A tyrosine on a helix of the target, with a tryptophan beside it and a leucine and a methionine one turn away, marked the site for a 91-residue minibinder. The target was a bacterial bifunctional deaminase-reductase C-terminal domain-containing protein from Sphingobacteriaceae, and the sequence used may represent one domain of it. All structures and effects on binding described here came from computational prediction, not from experiment.

Target sequence: MRNVICALNISIDGCYDHTKLSGNEELHEYFANLMKGVDQTVTGRKMYELMTPYWDEVARTQSGTKGTNEFANAVTAIPNIVVSRTMEEVAGGPRIIRDNLEAEVRKLKELPGKKISIGGMSLRSQLMEMGLIDELYIVVQPVIAGSGPRLFDDISLKEVMKMELVDTIVMKNGNVALHYLKR

Starting binder sequence: GLKGIKAKIDKATKELSALVKAMKEHPDQLEEQAKEMFEIYLKVVAIKDALDNDPGDQNSDKVKSLRKSIRELLDTIPNTMFNIQMNGEDN

Structure prediction before any mutation:
Amino acid sequence: MRNVICALNISIDGCYDHTKLSGNEELHEYFANLMKGVDQTVTGRKMYELMTPYWDEVARTQSGTKGTNEFANAVTAIPNIVVSRTMEEVAGGPRIIRDNLEAEVRKLKELPGKKISIGGMSLRSQLMEMGLIDELYIVVQPVIAGSGPRLFDDISLKEVMKMELVDTIVMKNGNVALHYLKR
Amino acid sequence: GLKGIKAKIDKATKELSALVKAMKEHPDQLEEQAKEMFEIYLKVVAIKDALDNDPGDQNSDKVKSLRKSIRELLDTIPNTMFNIQMNGEDN
Repeated sequence: MRNVICALNISIDGCYDHTKLSGNEELHEYFANLMKGVDQTVTGRKMYELMTPYWDEVARTQSGTKGTNEFANAVTAIPNIVVSRTMEEVAGGPRIIRDNLEAEVRKLKELPGKKISIGGMSLRSQLMEMGLIDELYIVVQPVIAGSGPRLFDDISLKEVMKMELVDTIVMKNGNVALHYLKR
Repeated sequence: GLKGIKAKIDKATKELSALVKAMKEHPDQLEEQAKEMFEIYLKVVAIKDALDNDPGDQNSDKVKSLRKSIRELLDTIPNTMFNIQMNGEDN
């Protein structure tokens, strides 16, 4: 059975607004290395359409720093499934999940393989609420956002979800990577 | 020539600065902003290629200054796109 993971950055006060967070070489390297344990991604249509051309071009040209190229190589090597009710399926394009997201993710988890990474905050919240997120990889950046959307403040849980901390990495730029498993 | 390359770098720098400001002011326009960021990225890669193929002295102070400016653009753009990749809305 494969684990479904959620990997992202937050501020000290739990905000995931990307405009208030940083990217840098150590973060690119950390997430690139994390993605080596992933052989399937599931993302929404917006993330797929906006980001795939960019990372494909970086991987093709190797135009970035070492960490940027490693991240581009990692994310472009992994097959993606797009969640969309309306996107047209084309030959050579991604597999599409239109309906029954919960059932389709449960089927993926039953197959042999490495971890499944969920991209996009809406999908992450939906799968968390369904109890289908097995692992959290959270990098806490050394900033306070003060306002903005908070991680998982849009879900309803029947009860508190208990997590087990299994690893912590303190990075030189004050970022702290936390790895939690669902209990 | 190097004068034309510098003009393209200056234009891309202004475009990127305006886009970064717009992203902070209008964080709800991710689709349009990510597309614009990719377009600026493509321009910067083309500028870098033109500089790499310039027939002049590749070790001159002018070329070194232009390469520094290109590196700054190619640091900002990937860092921004990384954050969108990891944290962005997927609707």

The binder met the target with its second and third helices and its C-terminal loop. Each variant was built on and compared with the working design, meaning the best design up to that point.

## Variant 1: positions 34 and 87

Given A34K/N87S, the model expected diminished binding. In the binder's second helix, Ala34 had rested on target Leu50, and Lys34 reached Met51 as well. In the third helix, Asn87 had hydrogen-bonded to the target backbone at Asn9 and Tyr16, whereas Ser87 merely lay against Tyr16. Binder Met86 also lost its backbone hydrogen bond to target Arg124. Either the missing bonds or a charge beside hydrophobic residues could have been responsible, and neither edit was kept.

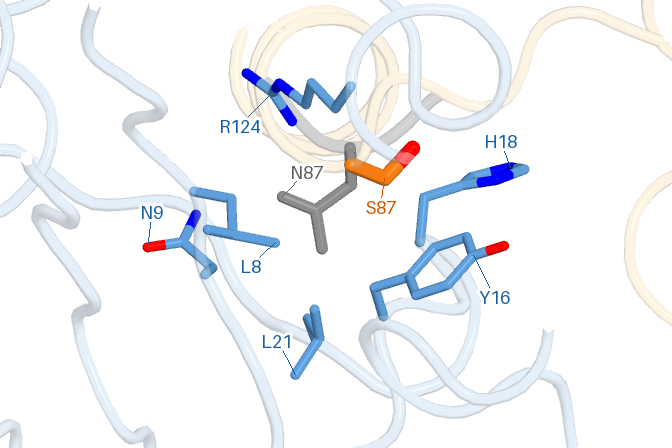
N87S near target Asn9, Tyr16 and Arg124, with the old side chain in gray, the new one in orange and target residues in blue. Throughout, dashed lines are the polar contacts of just the one model drawn; the discussion ignores those that don't recur across predictions.

## Variant 2: position 89

E89V seemed to leave predicted affinity intact. Glu89, in the binder's terminal loop, had hydrogen-bonded to target Tyr16, while valine settled against Lys46. A backbone hydrogen bond between binder Gly88 and target Met121 disappeared, and binder Leu30 gained contact with target His18. Gains and losses may have cancelled, and the working design kept Glu89.

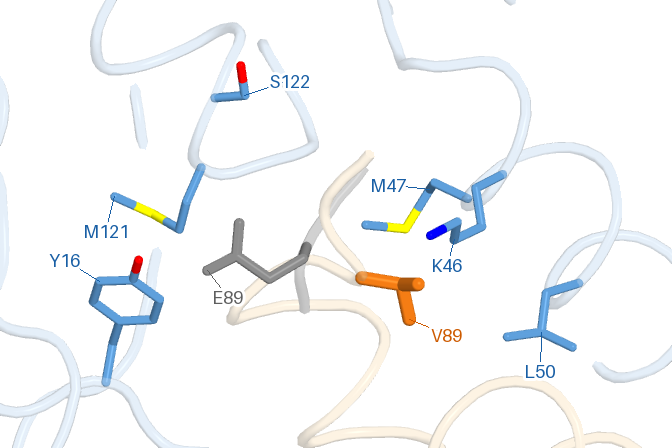
E89V with target Tyr16, Lys46 and Met121.

## Variant 3: position 31

With E31Q, computed affinity was lowered relative to the working design. Glu31, in the binder's second helix, had packed against target Leu50. Glutamine only grazed Leu50 and Lys46, and binder Lys35 also lost its hold on Leu50. Since glutamine is similar in size but neutral, the result suggested that negative charge was useful near target Lys46. The edit was dropped.

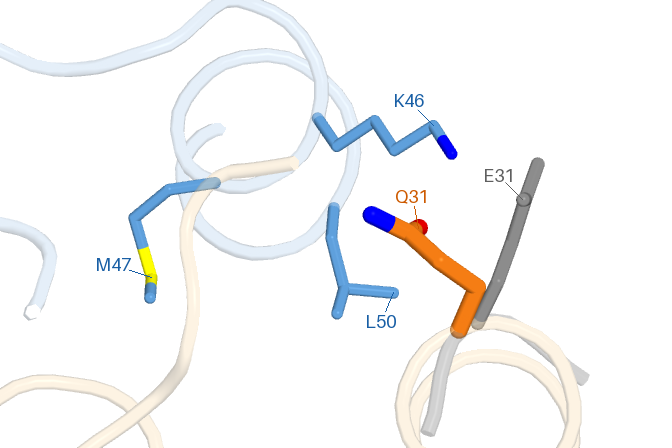
E31Q with target Lys46, Met47 and Leu50.

## Variant 4: position 89

Predicted affinity for E89Q was classed as unaltered. The binder's hydrogen bond to target Tyr16 gave way to glancing contacts with Tyr16, Lys46, Met47 and Pro149. Together with the valine result, this implied that neither the charge nor the hydrogen bond of Glu89 was essential. The working design stayed as it was.

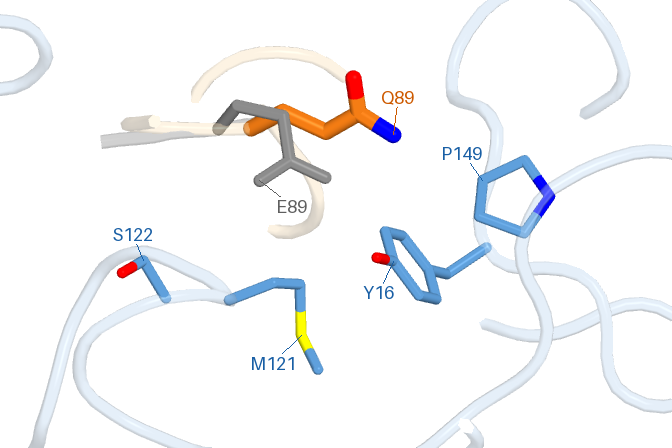
E89Q with target Tyr16, Met121, Ser122 and Pro149.

## Variant 5: positions 77 and 81

Given I77Y/M81F, the model expected greatly diminished binding. Both third-helix positions kept their target partners, Tyr54 for residue 77 and both Met51 and Tyr54 for residue 81. Elsewhere, binder Tyr41 lost its hydrogen bond to target Thr61, binder Phe82 left target Gly23, and binder Glu31 approached the like charge of target Glu49, although two new hydrogen bonds also formed. These shifts did not readily explain so large a drop. Two rigid rings may have crowded the surface around Tyr54, and the pair was rejected.

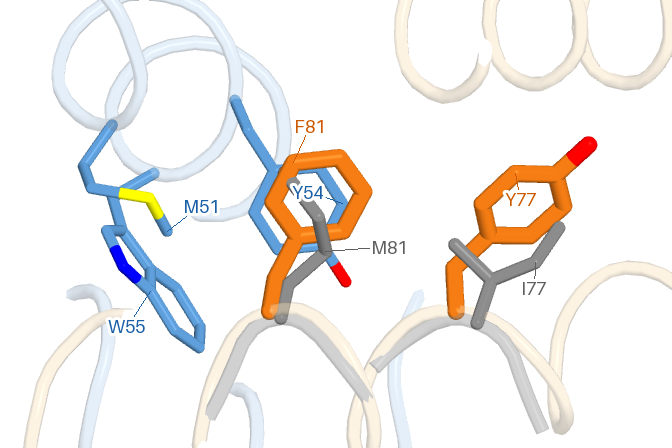
I77Y/M81F with target Met51, Tyr54 and Trp55.

## Variant 6: positions 24 and 38

K24E/F38K appeared to diminish modelled affinity. In the binder's first helix, Glu24 made fuller contact with target Thr19 than lysine had. In the second, Phe38 had covered target Pro53, Tyr54 and Glu57, but Lys38 no longer reached Tyr54. Binder Lys35 also slipped off target Leu50. Lost aromatic packing was a plausible cause, though the two edits were not separated. Neither was carried forward.

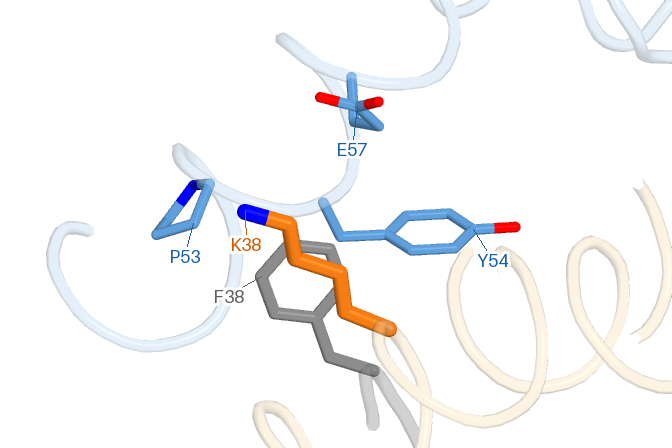
F38K with target Pro53, Tyr54 and Glu57.

## Variant 7: position 31

With E31K, the binder's predicted affinity fell below that of the working design. Lysine still lay against target Leu50, but binder Lys35 lost that contact, and binder Tyr41 lost its hydrogen bond to target Thr61. Removing and reversing the charge had now both been unfavorable, consistent with a preference for an acid near target Lys46. Glu31 remained.

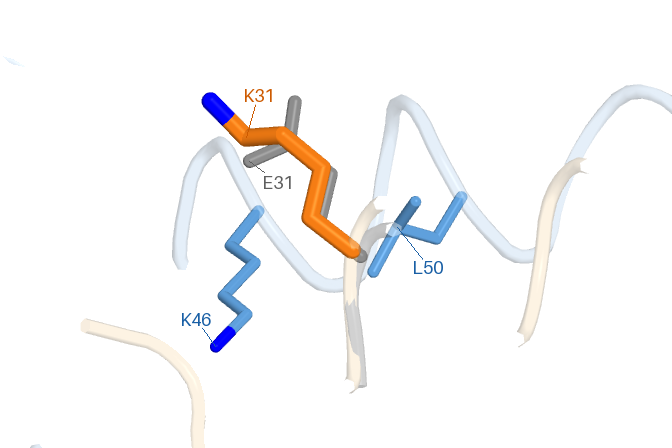
E31K with target Lys46 and Leu50.

## Variant 8: position 90

Computed affinity for D90L was classed as improved. In the binder's terminal loop, Asp90 had sat against target Gly120, Ser122 and Leu123, hydrogen-bonding to the backbone of the latter two. Leucine lay instead on Lys46, Met47, Leu50 and Met51. Binder Glu31 gained a salt bridge with target Lys46, while binder Ala34 loosened from Leu50. Burying a hydrophobic side chain on this largely nonpolar patch probably outweighed the lost hydrogen bonds. D90L entered the working design.

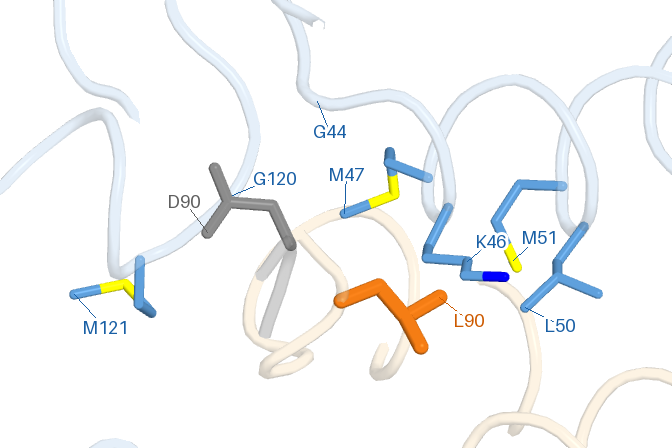
D90L with target Lys46, Met47, Leu50, Met51 and Gly120.

## Variant 9: position 84

Given I84N, weaker binding was expected. Ile84, in the binder's third helix, had spanned target His18 and Met51, and asparagine retained only Met51. An amide is costly to withdraw from water unless it finds hydrogen-bond partners, so polarity may have compounded the lost packing. Ile84 was retained.

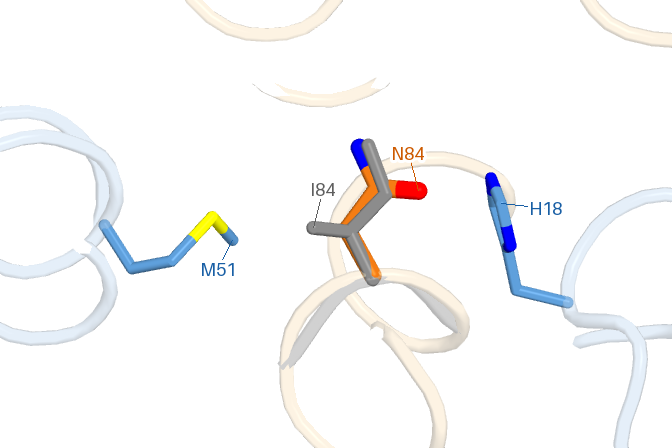
I84N with target His18 and Met51.

## Variant 10: position 38

F38Y seemed to preserve the predicted affinity. In this comparison, both rings rested on target Pro53 and Tyr54, and the added hydroxyl found no hydrogen-bond partner on the target. The aromatic ring was apparently the useful feature, and the working design kept Phe38.

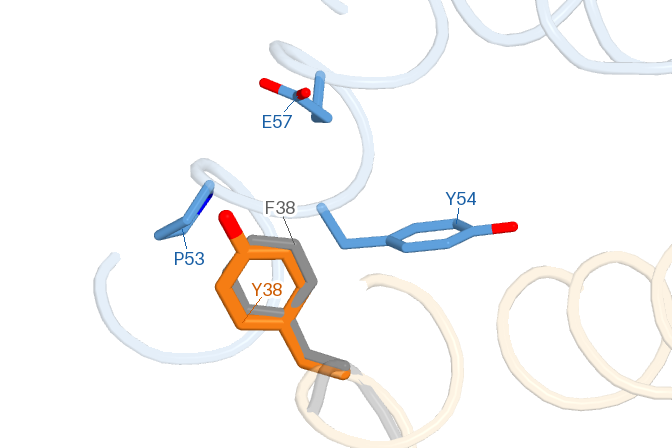
F38Y with target Pro53, Tyr54 and Glu57.

## Variant 11: positions 34 and 78

With A34V/P78D, modelled affinity was raised relative to the working design. Binder Val34 packed against target Leu50, which alanine had only brushed. In the third helix, Asp78 kept proline's contact with target Thr68 and added a hydrogen bond to Tyr54. Binder Arg71 also engaged target Ser63 and Gly64, although binder Asn83 and Glu89 each lost a hydrogen bond. Fuller packing, the new bonds and the removal of a proline from a helix could all have helped, so neither edit could be credited alone. Both were carried forward with D90L.

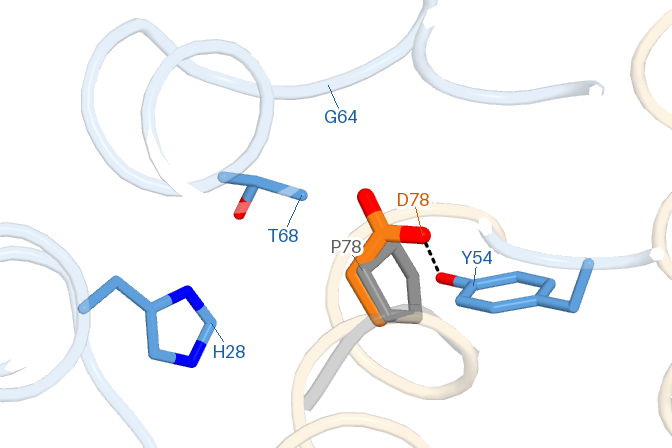
P78D with target His28, Tyr54, Gly64 and Thr68.

## Variant 12: positions 71 and 90

Predicted affinity for R71K/L90E was classed as compromised. Arg71, in the binder's third helix, had hydrogen-bonded to the backbone of target Ser63 and touched Gly64, but lysine made no lasting contact. Binder Glu90 gave up leucine's hydrophobic patch and scarcely reached target Lys46. The earlier gain from D90L made position 90 the likelier cause, without proving it. Both edits were discarded.

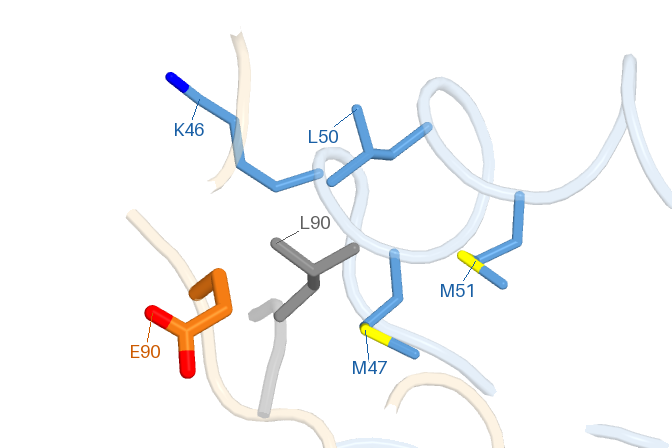
L90E with target Lys46, Met47, Leu50 and Met51.

## Variant 13: position 82

Given F82I, the model expected essentially unaltered binding. Phe82, in the binder's third helix, had nestled among target His28, Phe31, Trp55 and Phe71. Isoleucine exchanged Phe31 for Thr68 and kept the others, while binder Met81 gained contact with Trp55. This aromatic pocket apparently accepted a branched aliphatic side chain too. With no clear gain, Phe82 stayed.

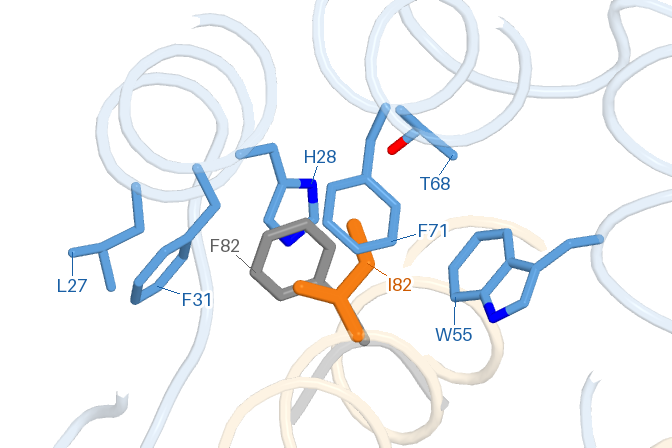
F82I with target His28, Phe31, Trp55, Thr68 and Phe71.

## Variant 14: position 31

E31D appeared to leave computed affinity intact. The shorter acid preserved both the salt bridge to target Lys46 and the packing against Lys46 and Leu50, although binder Arg71 and Ile84 each shed a contact. Set beside the glutamine and lysine variants, made on the starting design, this suggested that charge mattered more than length. The working design kept Glu31.

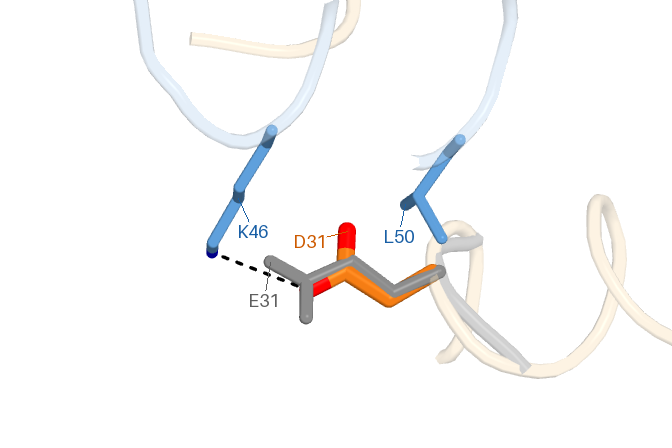
E31D with target Lys46 and Leu50.

## Variant 15: positions 41 and 85

With Y41F/Q85R, predicted affinity was neither clearly raised nor lowered. In the binder's second helix, Phe41 kept tyrosine's packing against target Tyr54, Glu57, Val58 and Ser63 but lacked its hydrogen bonds to Thr61 and Ser63. In the third, Arg85 stayed on target Met51 and Phe71 but lost glutamine's packing and hydrogen bond with Trp55. Those bonds may have contributed little, or new contacts, such as binder Val34 with target Met51, may have compensated. Neither edit was adopted.

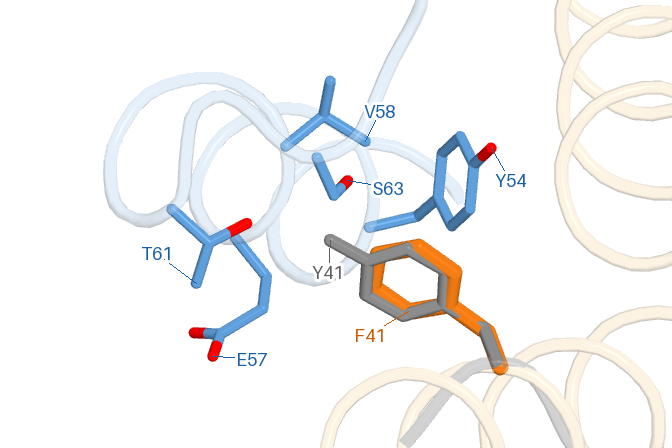
Y41F with target Tyr54, Glu57, Val58, Thr61 and Ser63.

## Variant 16: position 71

Modelled affinity for R71Q was classed as unaltered. Glutamine gave up arginine's contacts with target Ser63 and Gly64 and only skimmed Thr65. Those contacts therefore seemed dispensable, which strengthened the inference that L90E had caused the decline in R71K/L90E. Arg71 was left in place.

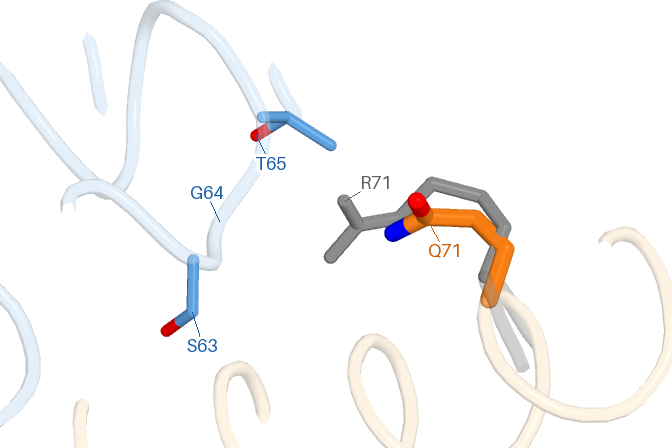
R71Q with target Ser63, Gly64 and Thr65.

## Variant 17: positions 71 and 91

Given R71Q/N91D, the model expected about the same binding. Binder Gln71 again only grazed target Thr65. The binder's terminal Asn91 had hydrogen-bonded to the backbones of target Lys46 and Ser122, whereas aspartate kept just a faint contact with Lys46. Binder Asn83 also exchanged hydrogen-bond partners. Chain ends are often mobile, which may explain why the lost bonds counted for little. The edits were not kept.

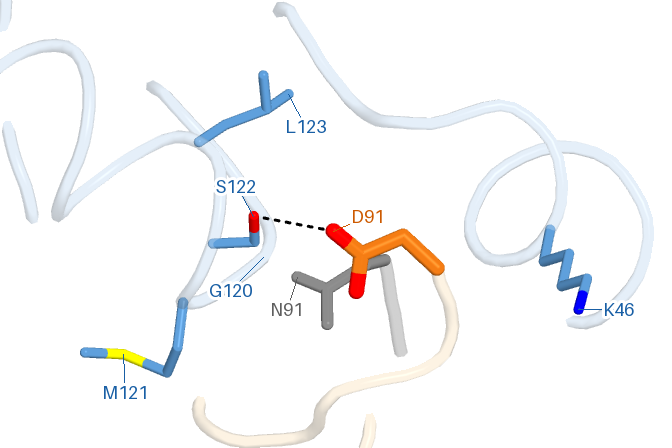
N91D with target Lys46, Met121 and Ser122.

## The resulting design

The best design overall was variant 11, which carried A34V/P78D/L90 in place of the original alanine, proline and aspartate. It was predicted to bind far better than the starting design, and its interface was modelled with confidence.

Final binder sequence: GLKGIKAKIDKATKELSALVKAMKEHPDQLEEQVKEMFEIYLKVVAIKDALDNDPGDQNSDKVKSLRKSIRELLDTIDNTMFNIQMNGELN

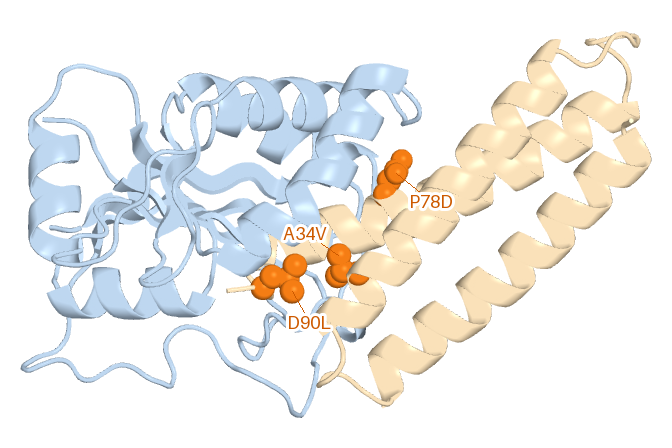
The whole final complex, with the target in pale blue, the binder in pale orange and the side chains changed by A34V/P78D/D90L as orange spheres.

The predictions favored hydrophobic cover for the target helix bearing Met47, Leu50 and Met51. On the binder, this meant leucine at 90 and isoleucine at 84, supported by an acid at 31, either glutamate or aspartate, facing target Lys46. Valine at 34 and aspartate at 78 were favored as a pair. Around target Tyr54, the preferred arrangement was aromatic rings at binder positions 38 and 41, with isoleucine at 77 and methionine at 81. Position 82 filled its pocket with either phenylalanine or isoleucine. Binder Asn79, Met86 and Asn87 made further contacts, but their individual contributions were not tested.

Binder positions 71, 85, 89 and 91 tolerated at least one replacement, sometimes within a pair, even at the cost of hydrogen bonds. The predictions disfavored an acid at 90, a polar amide at 84 and loss of the negative charge at 31. Lysine at 34 or 38 and serine at 87 also warranted caution, though each was seen only alongside another edit. The clearest change to avoid was placing aromatic rings at both 77 and 81.